# Shaping a minibinder for plant clathrin heavy chain

The surface our binder covers is a helical stretch of clathrin heavy chain from green plants, where aliphatic and aromatic side chains lie among charged ones. We begin with a 71-residue minibinder and compare each mutant with the parent sequence, the best design so far. All structures and outcomes here are computed and would need experiments to confirm them.

Target: MYKDAMDLQRKDKLYKDAMETAAQSGESDLALELLQFFTDEKKPECFAACLFTCYELIKPDVALELAWMNGMMEYVMPFVIQFVREYSNKVDNLVQEKKDRANAETTAEEEAKAQAAQANMYASLLPPALPAAPGQGIPPDQMAAYQAAQQQQQMYGGY

Starting binder: GRSYRRGFEYLLFMIRLLRRLGDGEISVEEFARQFLEFERRVESDDDLYFNSIEEFLHEFMFKTISRRVAR

This is the structural model for those sequences.
């Protein structure tokens, strides 16, 4: 449907409508077909307009190569500038996400260190005994289960 | 003189590198490493030629990106 409409508009020389039809389709293949048509027909203003109308559908390396091969570098320059600015903003976002994750890891590490120190203070209220032979030691996951059982000690009274 | 393809190939490499970062194909650290290596090669390549349009695009991309990579 979009291709038939775009082809009709292109054949009728309704190039703005054809560009908008390709953009509405969301199909990169249609946008590229129209872009290639404008380079083949030596229509550099239409080439530039197609780049911006179908901006999200056209890969910048493909557009740059087409322009270079067909002598339309002056018409691709604003498109490349916009791409560089947009993707540089993506770099800023990625750097900020890395900083946010590093801060979260630092906070989690500080919380784990504080919990380990608290566990050490709790363990120092018991006889100073390190992990003993099997059957005497309490793995950390069993410690959590042991504490949960204390919360339910109404039935059993605890040990 | 004569326009050589070499300057354009360096421009194309830079554009593809930025696209790969934006598409998530490489990390920010890998992008920074490749970007700095690329610009070192551009500075050291005596046979490299950019026409005026290519030179403007290279200078624009370098200035825009290098501030962010250097942090």
């Amino acid at each position: 449907m979009y291709k038939d409409a775009m082809d009709l508009q292109r054949k009728d020389k309704l190039y703005k409508d054809a560009m908008e039809t390709a953009a509405q389709s969301g199909e990169s293949d249609l946008a590229l077909e129209l872009l290639q048509f404008f380079t083949d027909e030596k229509k550099p203003e239409c080439f530039a307009a197609c780049l911006f109308t179908c901006y999200e559908l056209i890969k910048p390396d493909v557009a740059l190569e087409l322009a270079w091969m067909n002598g339309m570098m002056e018409y691709v320059m604003p498109f490349v500038i916009q791409f560089v600015r947009e993707y540089s903003n993506k770099v800023d976002n990625l750097v900020q996400e890395k900083k946010d994750r590093a801060n979260a890891e630092t906070t989690a590490e500080e919380e784990a260190k504080a919990q380990a120190a608290q566990a050490n203070m709790y363990a120092s209220l018991l006889p100073p005994a390190l992990p003993a032979a099997p059957g005497q030691g309490i793995p950390p996951d069993q410690m959590a289960a042991y504490q949960a059982a204390q919360q339910q000690q109404q039935m059993y009274g605890g040990y | 003189g004569r326009s050589y393809r070499r300057g354009f190939e360096y421009l194309l490499f830079m554009i593809r590198l930025l696209r790969r970062l934006g598409d998530g194909e490489i990390s920010v650290e890998e992008f920074a490493r490749q970007f700095l290596e690329f610009e070192r090669r551009v500075e050291s390549d005596d046979d490299l030629y950019f026409n005026s349009i290519e030179e403007f695009l290279h200078e624009f991309m370098f200035k825009t990106i290098s501030r962010r990579v250097a942090r």

## F8→R and L57→V

Consider F8→R in the binder's first helix and L57→V in its third. Do they raise, lower or preserve predicted binding?

Result: They lower it. Neither design settles into a reliable pose, so contacts cannot tell us why. We keep the starting sequence.

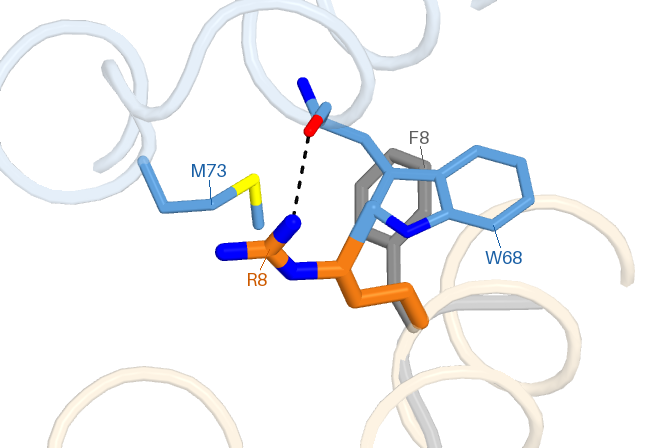
F8→R near target W68 and M73, with the old binder laid onto the new pose; close-ups show old side chains gray, new ones orange and target residues blue. The close-ups each come from a single predicted structure, whose polar contacts are dashed; the description keeps to bonds found in a majority of the models.

## V28→L and F56→W

Can V28→L in the second helix and F56→W in the third out-bind the parent sequence in the model?

Result: Yes, they can. A credible pose appears, with L28 against target V95 and W56 against target M77 and I81. Both side chains are larger and may reach hydrophobic surface better, though we cannot divide the credit. This becomes the parent sequence.

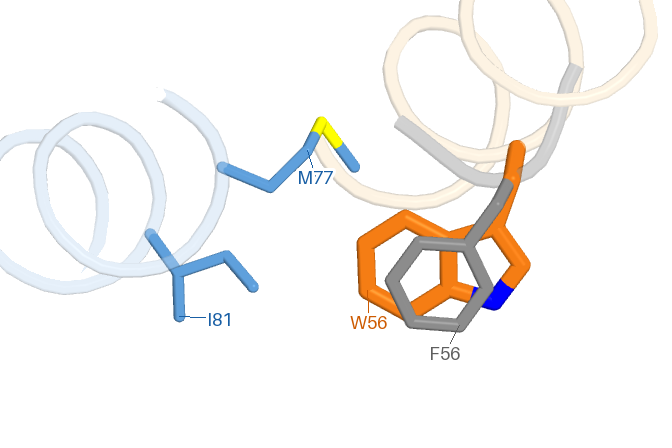
F56→W beside target M77 and I81.

## I53→A and F60→M

Is a mutant with I53→A and F60→M, both in the third helix, expected to retain less affinity?

Result: Yes, it retains less. I53 covers target M73, E74 and M77, whereas alanine reaches only M77. F60 covers target I81 and V84, whereas methionine keeps only V84. Binder E54 also loses its hydrogen bond to target W68. Thinner packing probably contributes, and both edits are dropped.

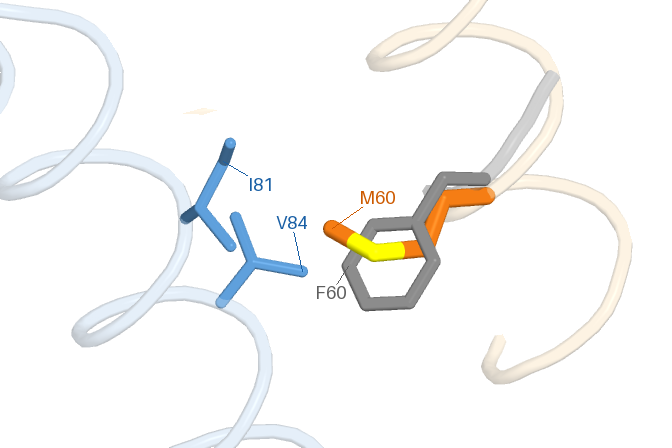
F60→M near target I81 and V84, with the old binder laid onto the new pose.

## F8→W, E54→D and L57→K

How does the combination of F8→W, E54→D and L57→K fare in the prediction?

Result: Far worse, with no dependable pose. In the parent sequence, which we keep, F8 rests on target L64, E65 and W68, E54 hydrogen-bonds to that tryptophan, and L57 meets target M77 and V80. Extra bulk, shorter reach and a charge facing hydrophobic residues are each plausible causes.

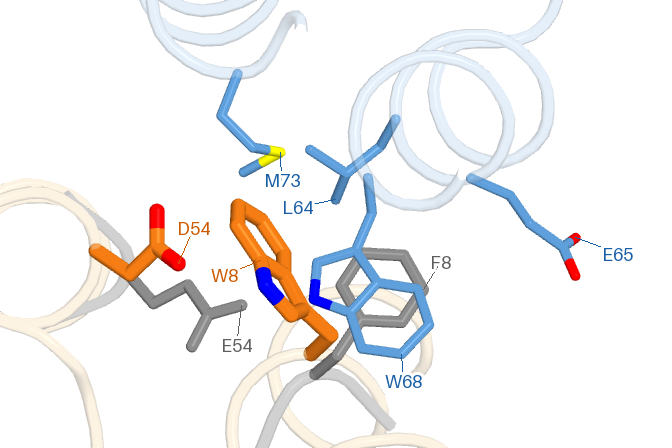
F8→W and E54→D, laid onto the earlier pose, with target L64, E65, W68 and M73.

## G22→L

Consider G22→L in the first helix. Does predicted binding rise, fall or hold?

Result: It falls. Glycine only grazes target Y87 and K90, while leucine packs against both and F83, and salt bridges form elsewhere. Yet binder L21 loses target V91 and L94, and binder L12 loses target L64. The added bulk may shift the helix, trading away better contacts. Glycine stays.

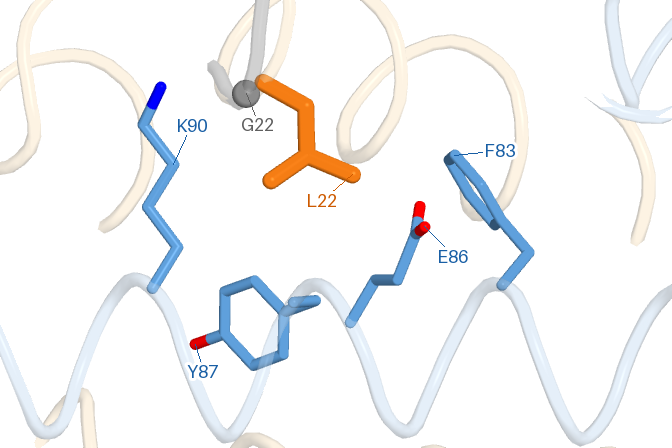
G22→L near target F83, E86, Y87 and K90, with the old binder laid onto the new pose.

## L11→P

Can L11→P, in the first helix, beat the parent sequence in predicted binding?

Result: No, it falls far short, and the pose becomes uncertain. L11 hardly brushes target L64, so there is little direct contact to lose. Proline lacks the backbone hydrogen a helix needs and probably distorts this one. We keep leucine.

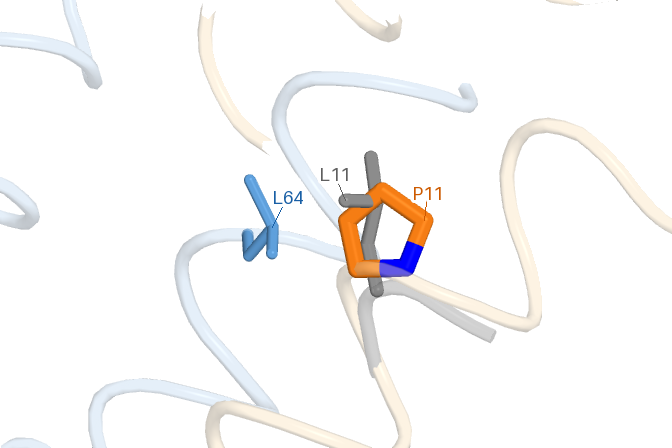
L11→P near target L64.

## R19→G, F60→I and T64→I

Do R19→G, F60→I and T64→I together leave less predicted affinity?

Result: Yes, far less, and no convincing pose remains. Originally R19 touches target F83, F60 spans target I81 and V84, and T64 also meets V84. Glycine may loosen the first helix, or the isoleucines may fit poorly along the third. None is carried forward.

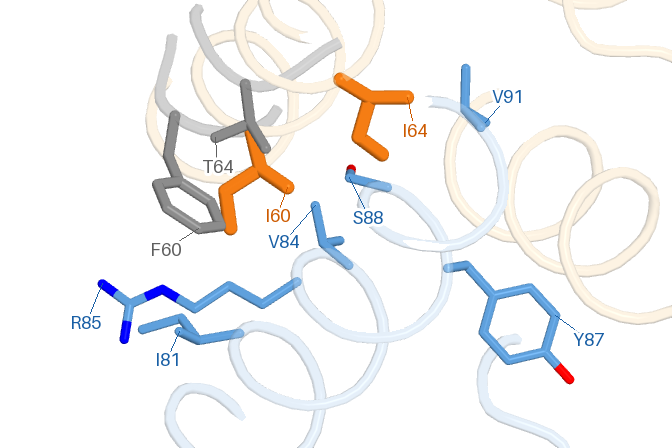
F60→I and T64→I, laid onto the earlier pose, with target I81, V84, R85, Y87, S88 and V91.

## L21→F

How is L21→F, in the first helix, predicted to fare?

Result: About equally. Phenylalanine keeps leucine's contacts with target V91 and L94 and adds K90. Binder R19 gains a salt bridge to target D61, and binder G22 a backbone hydrogen bond to K90. More contacts bring no clear benefit here, so the parent sequence stands.

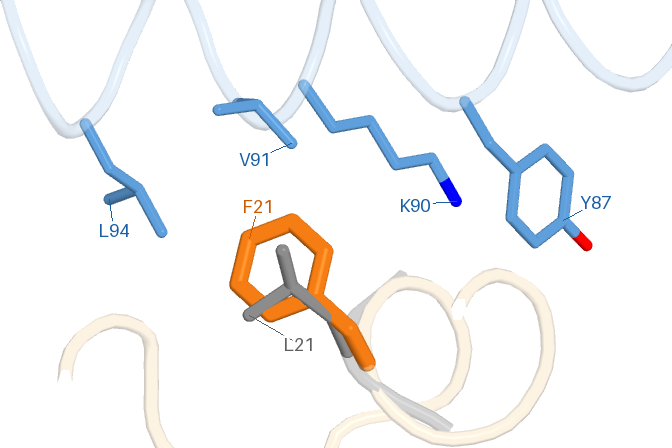
L21→F beside target Y87, K90, V91 and L94.

## F8→H, I15→L and D23→L

Consider F8→H, I15→L and D23→L, all in the first helix. What happens to predicted binding?

Result: It drops sharply, leaving no trustworthy pose. Histidine is more polar than the F8 it replaces, leucine reshapes the side chain facing target P60, D61 and F83, and L23 cannot repeat aspartate's hydrogen bond to target Y87. Any could matter, and all are discarded.

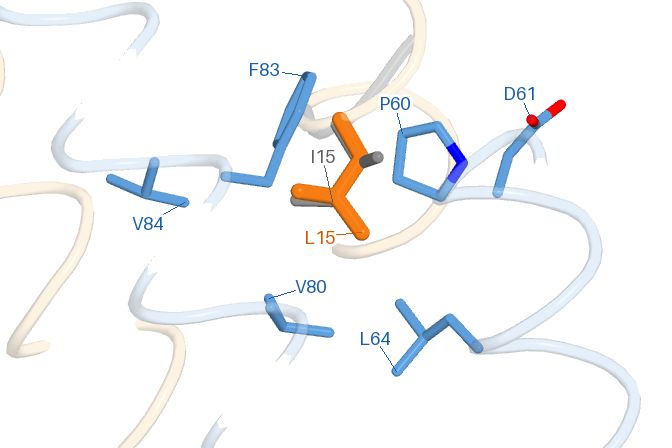
I15→L, laid onto the earlier pose, with target P60, D61, L64, V80, F83 and V84.

## R5→E and L18→P

Can the first-helix pair R5→E and L18→P out-bind the parent sequence in the model?

Result: No, it falls far short and has no reliable placement. R5 normally lies on target W68, and L18 on target F83, V84 and Y87. A proline in mid-helix is the likelier culprit, although the charge reversal may contribute. We keep neither.

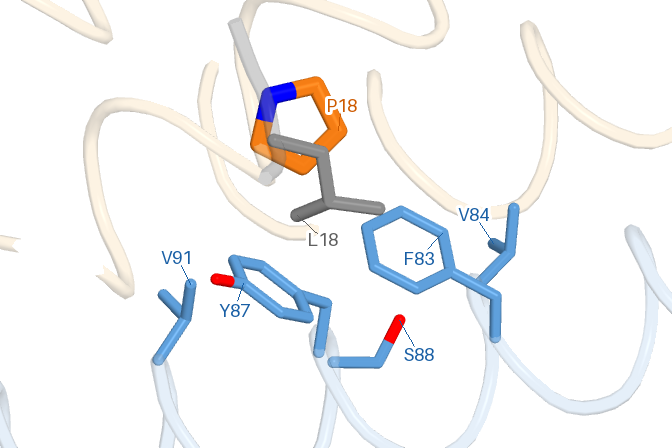
L18→P near target F83, V84, Y87, S88 and V91.

## L18→I

Does L18→I alone retain less predicted affinity?

Result: Yes, it retains less. Isoleucine still meets target F83 and Y87 but loses V84. The two side chains are isomers, so shape seems to matter: branching nearer the backbone may reduce reach and suits a helix less well. Leucine stays.

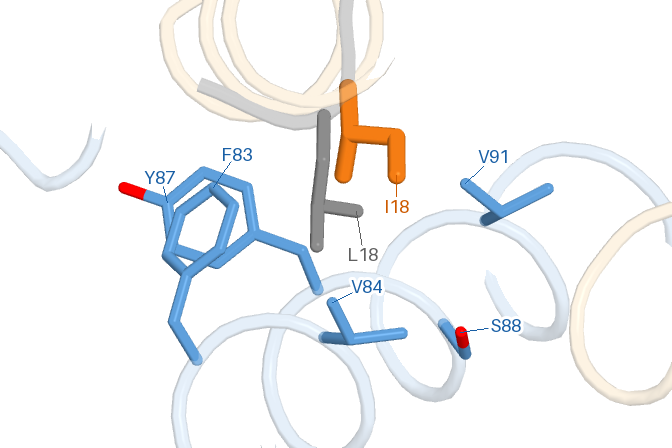
L18→I near target F83, V84, Y87, S88 and V91.

## L11→F, L12→Y and I15→A

How do L11→F, L12→Y and I15→A fare together in the prediction?

Result: Far worse, without a settled pose. L12 ordinarily packs against target D61 and L64, beside I15's patch of P60, D61 and F83. Rings at binder positions 11 and 12 may crowd the fit, while alanine may leave a gap. The parent sequence is unchanged.

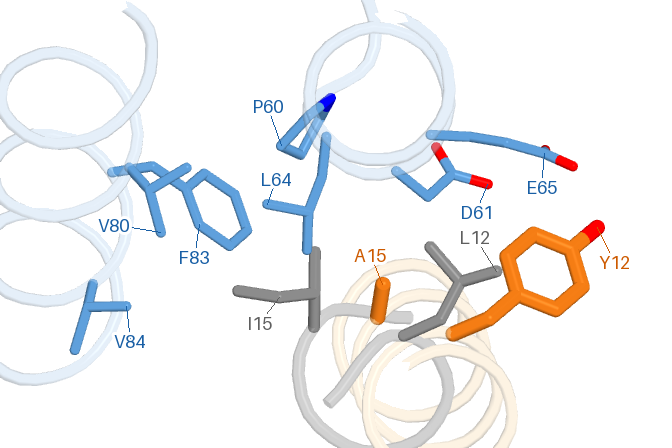
I15→A and L12→Y, laid onto the earlier pose, with target P60, D61, L64, E65, V80, F83 and V84.

## F8→Y and L28→F

Consider F8→Y with L28→F. Do they raise, lower or preserve modelled binding?

Result: They lower it greatly, and the pose is no longer dependable. Tyrosine adds a hydroxyl to the ring facing target L64, E65 and W68, and phenylalanine may be too bulky beside target V95. Both are dropped. Every F8 replacement has accompanied a loss, though always alongside other edits.

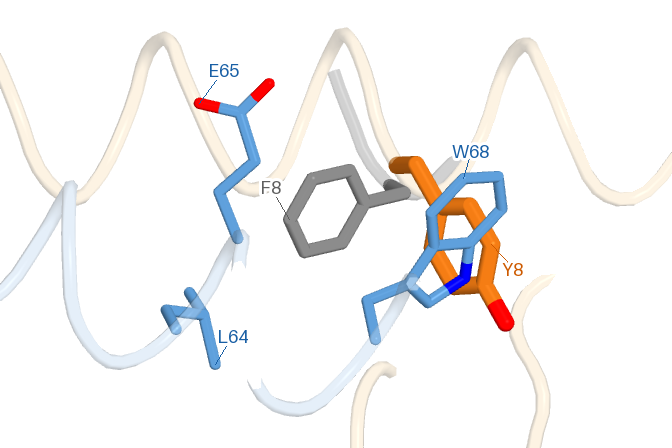
F8→Y, laid onto the earlier pose, with target L64, E65 and W68.

## L11→Y, I53→G and F60→E

Can L11→Y, I53→G and F60→E together improve on the parent sequence's predicted binding?

Result: No, they fall far short, with no credible pose. Glycine removes the side chain covering target M73, E74 and M77, and glutamate offers a charge to hydrophobic I81 and V84 on the target. Either could be costly, and tyrosine's part is unclear. We keep none.

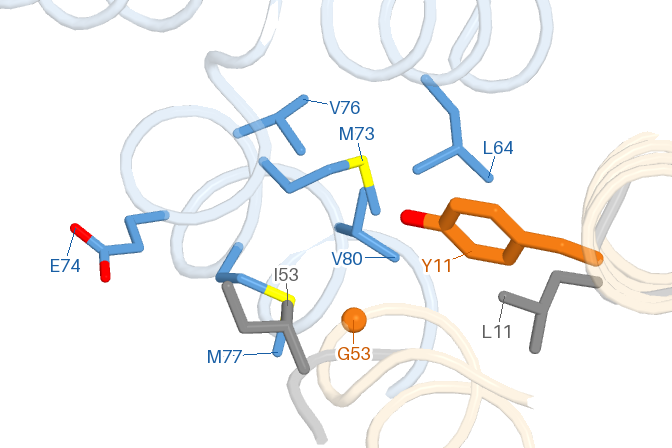
I53→G and L11→Y, laid onto the earlier pose, with target L64, M73, E74, V76, M77 and V80.

## R5→E and M61→L

Is less affinity expected with R5→E and the third-helix edit M61→L?

Result: Yes, it retains less. Position 5 still meets target W68, and position 61 still meets target V84, so the contacts leave the loss unexplained. Perhaps a positive charge suits the tryptophan ring better. Both edits are dropped, but the surviving pose suggests that proline drove the earlier collapse with R5→E.

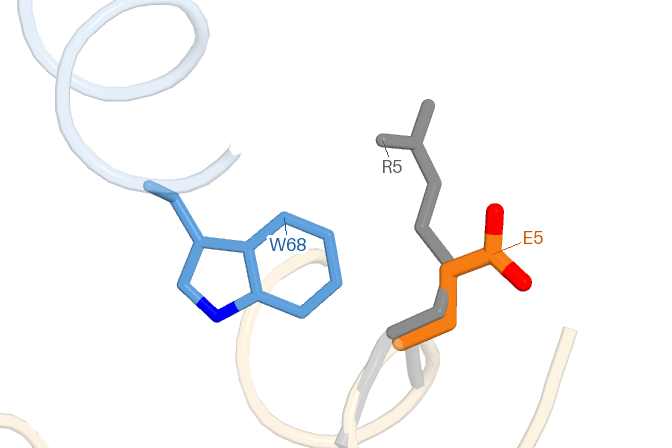
R5→E beside target W68, with the old binder laid onto the new pose.

## H58→F

Briefly, how is H58→F, in the third helix, predicted to fare?

Result: Far better. Neither side chain touches the target consistently, but binder I15 gains target L64 and V80, while binder R68 loses its packing against target D92. The effect appears indirect: phenylalanine may steady the binder's own fold and so seat the first helix better. This becomes the parent sequence.

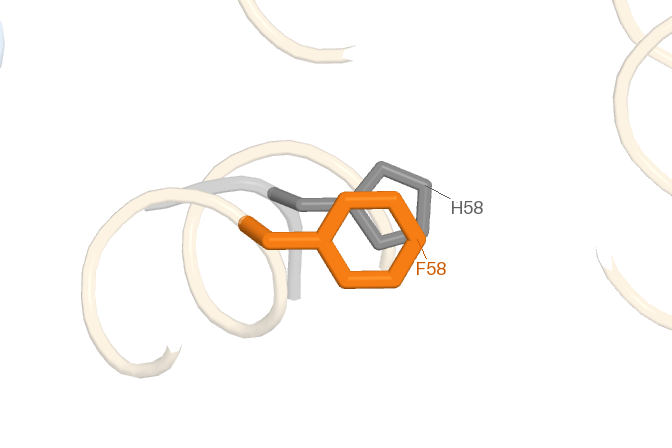
H58→F, with no target residue close enough to draw.

## R19→S, L21→V and A70→P

Consider R19→S and L21→V in the first helix, with A70→P in the terminal loop. Does predicted binding rise, fall or hold?

Result: It rises. R19 packs on target P60, F83 and Y87 in the parent sequence, while serine only skims the latter two. Valine likewise loosens L21's contact with target V91 and L94, and position 70 has no lasting target contact either way. These contacts do not explain the gain, and no single edit can claim it. All three are kept.

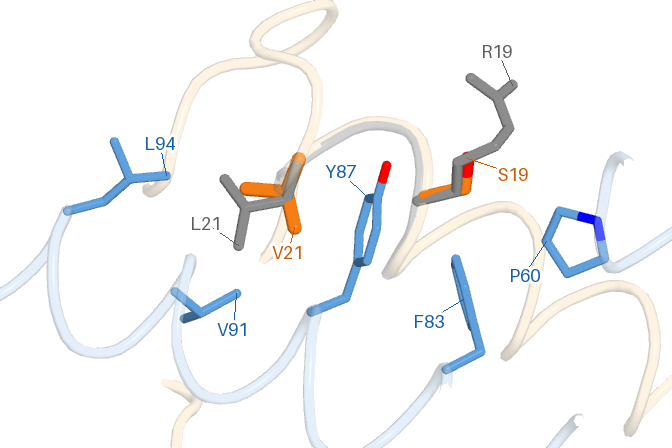
R19→S and L21→V near target P60, F83, Y87, V91 and L94.

## What this target wants

The best design carries V28→L, F56→W, H58→F, R19→S, L21→V and A70→P. It has a confidently modelled interface and is predicted to bind far better than the start.

Final binder: GRSYRRGFEYLLFMIRLLSRVGDGEISLEEFARQFLEFERRVESDDDLYFNSIEEWLFEFMFKTISRRVPR

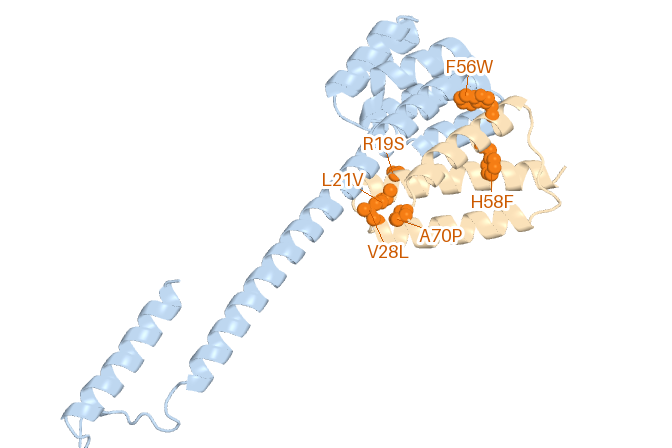
The final complex, with the target pale blue, the binder pale orange and side chains that differ from the start as orange spheres.

The predictions favor a broad hydrophobic face. On the binder's first helix, they favor aromatic F8 against target L64 and W68, aliphatic L12 and I15 around target L64, and leucine at 18 against target V84 and Y87. On the second, L28 meets target L94, V95 and K98. On the third, large nonpolar I53, W56, L57, F60 and M61, joined by T64, cover the target's strip from M73 to V84.

Polar partners complete the modelled interface. Binder R16, E29 and R68 form salt bridges with target D61, K98 and D92, respectively. Binder D23 hydrogen-bonds to target Y87, and binder E54 to target W68.

The predictions also favor phenylalanine at binder position 58, away from the target, and glycine over leucine at 22, and they tolerate smaller side chains at 19 and 21. They argue against proline within the first helix and, less directly, against replacing F8, shrinking the main hydrophobic side chains or putting charges at binder positions 57 and 60.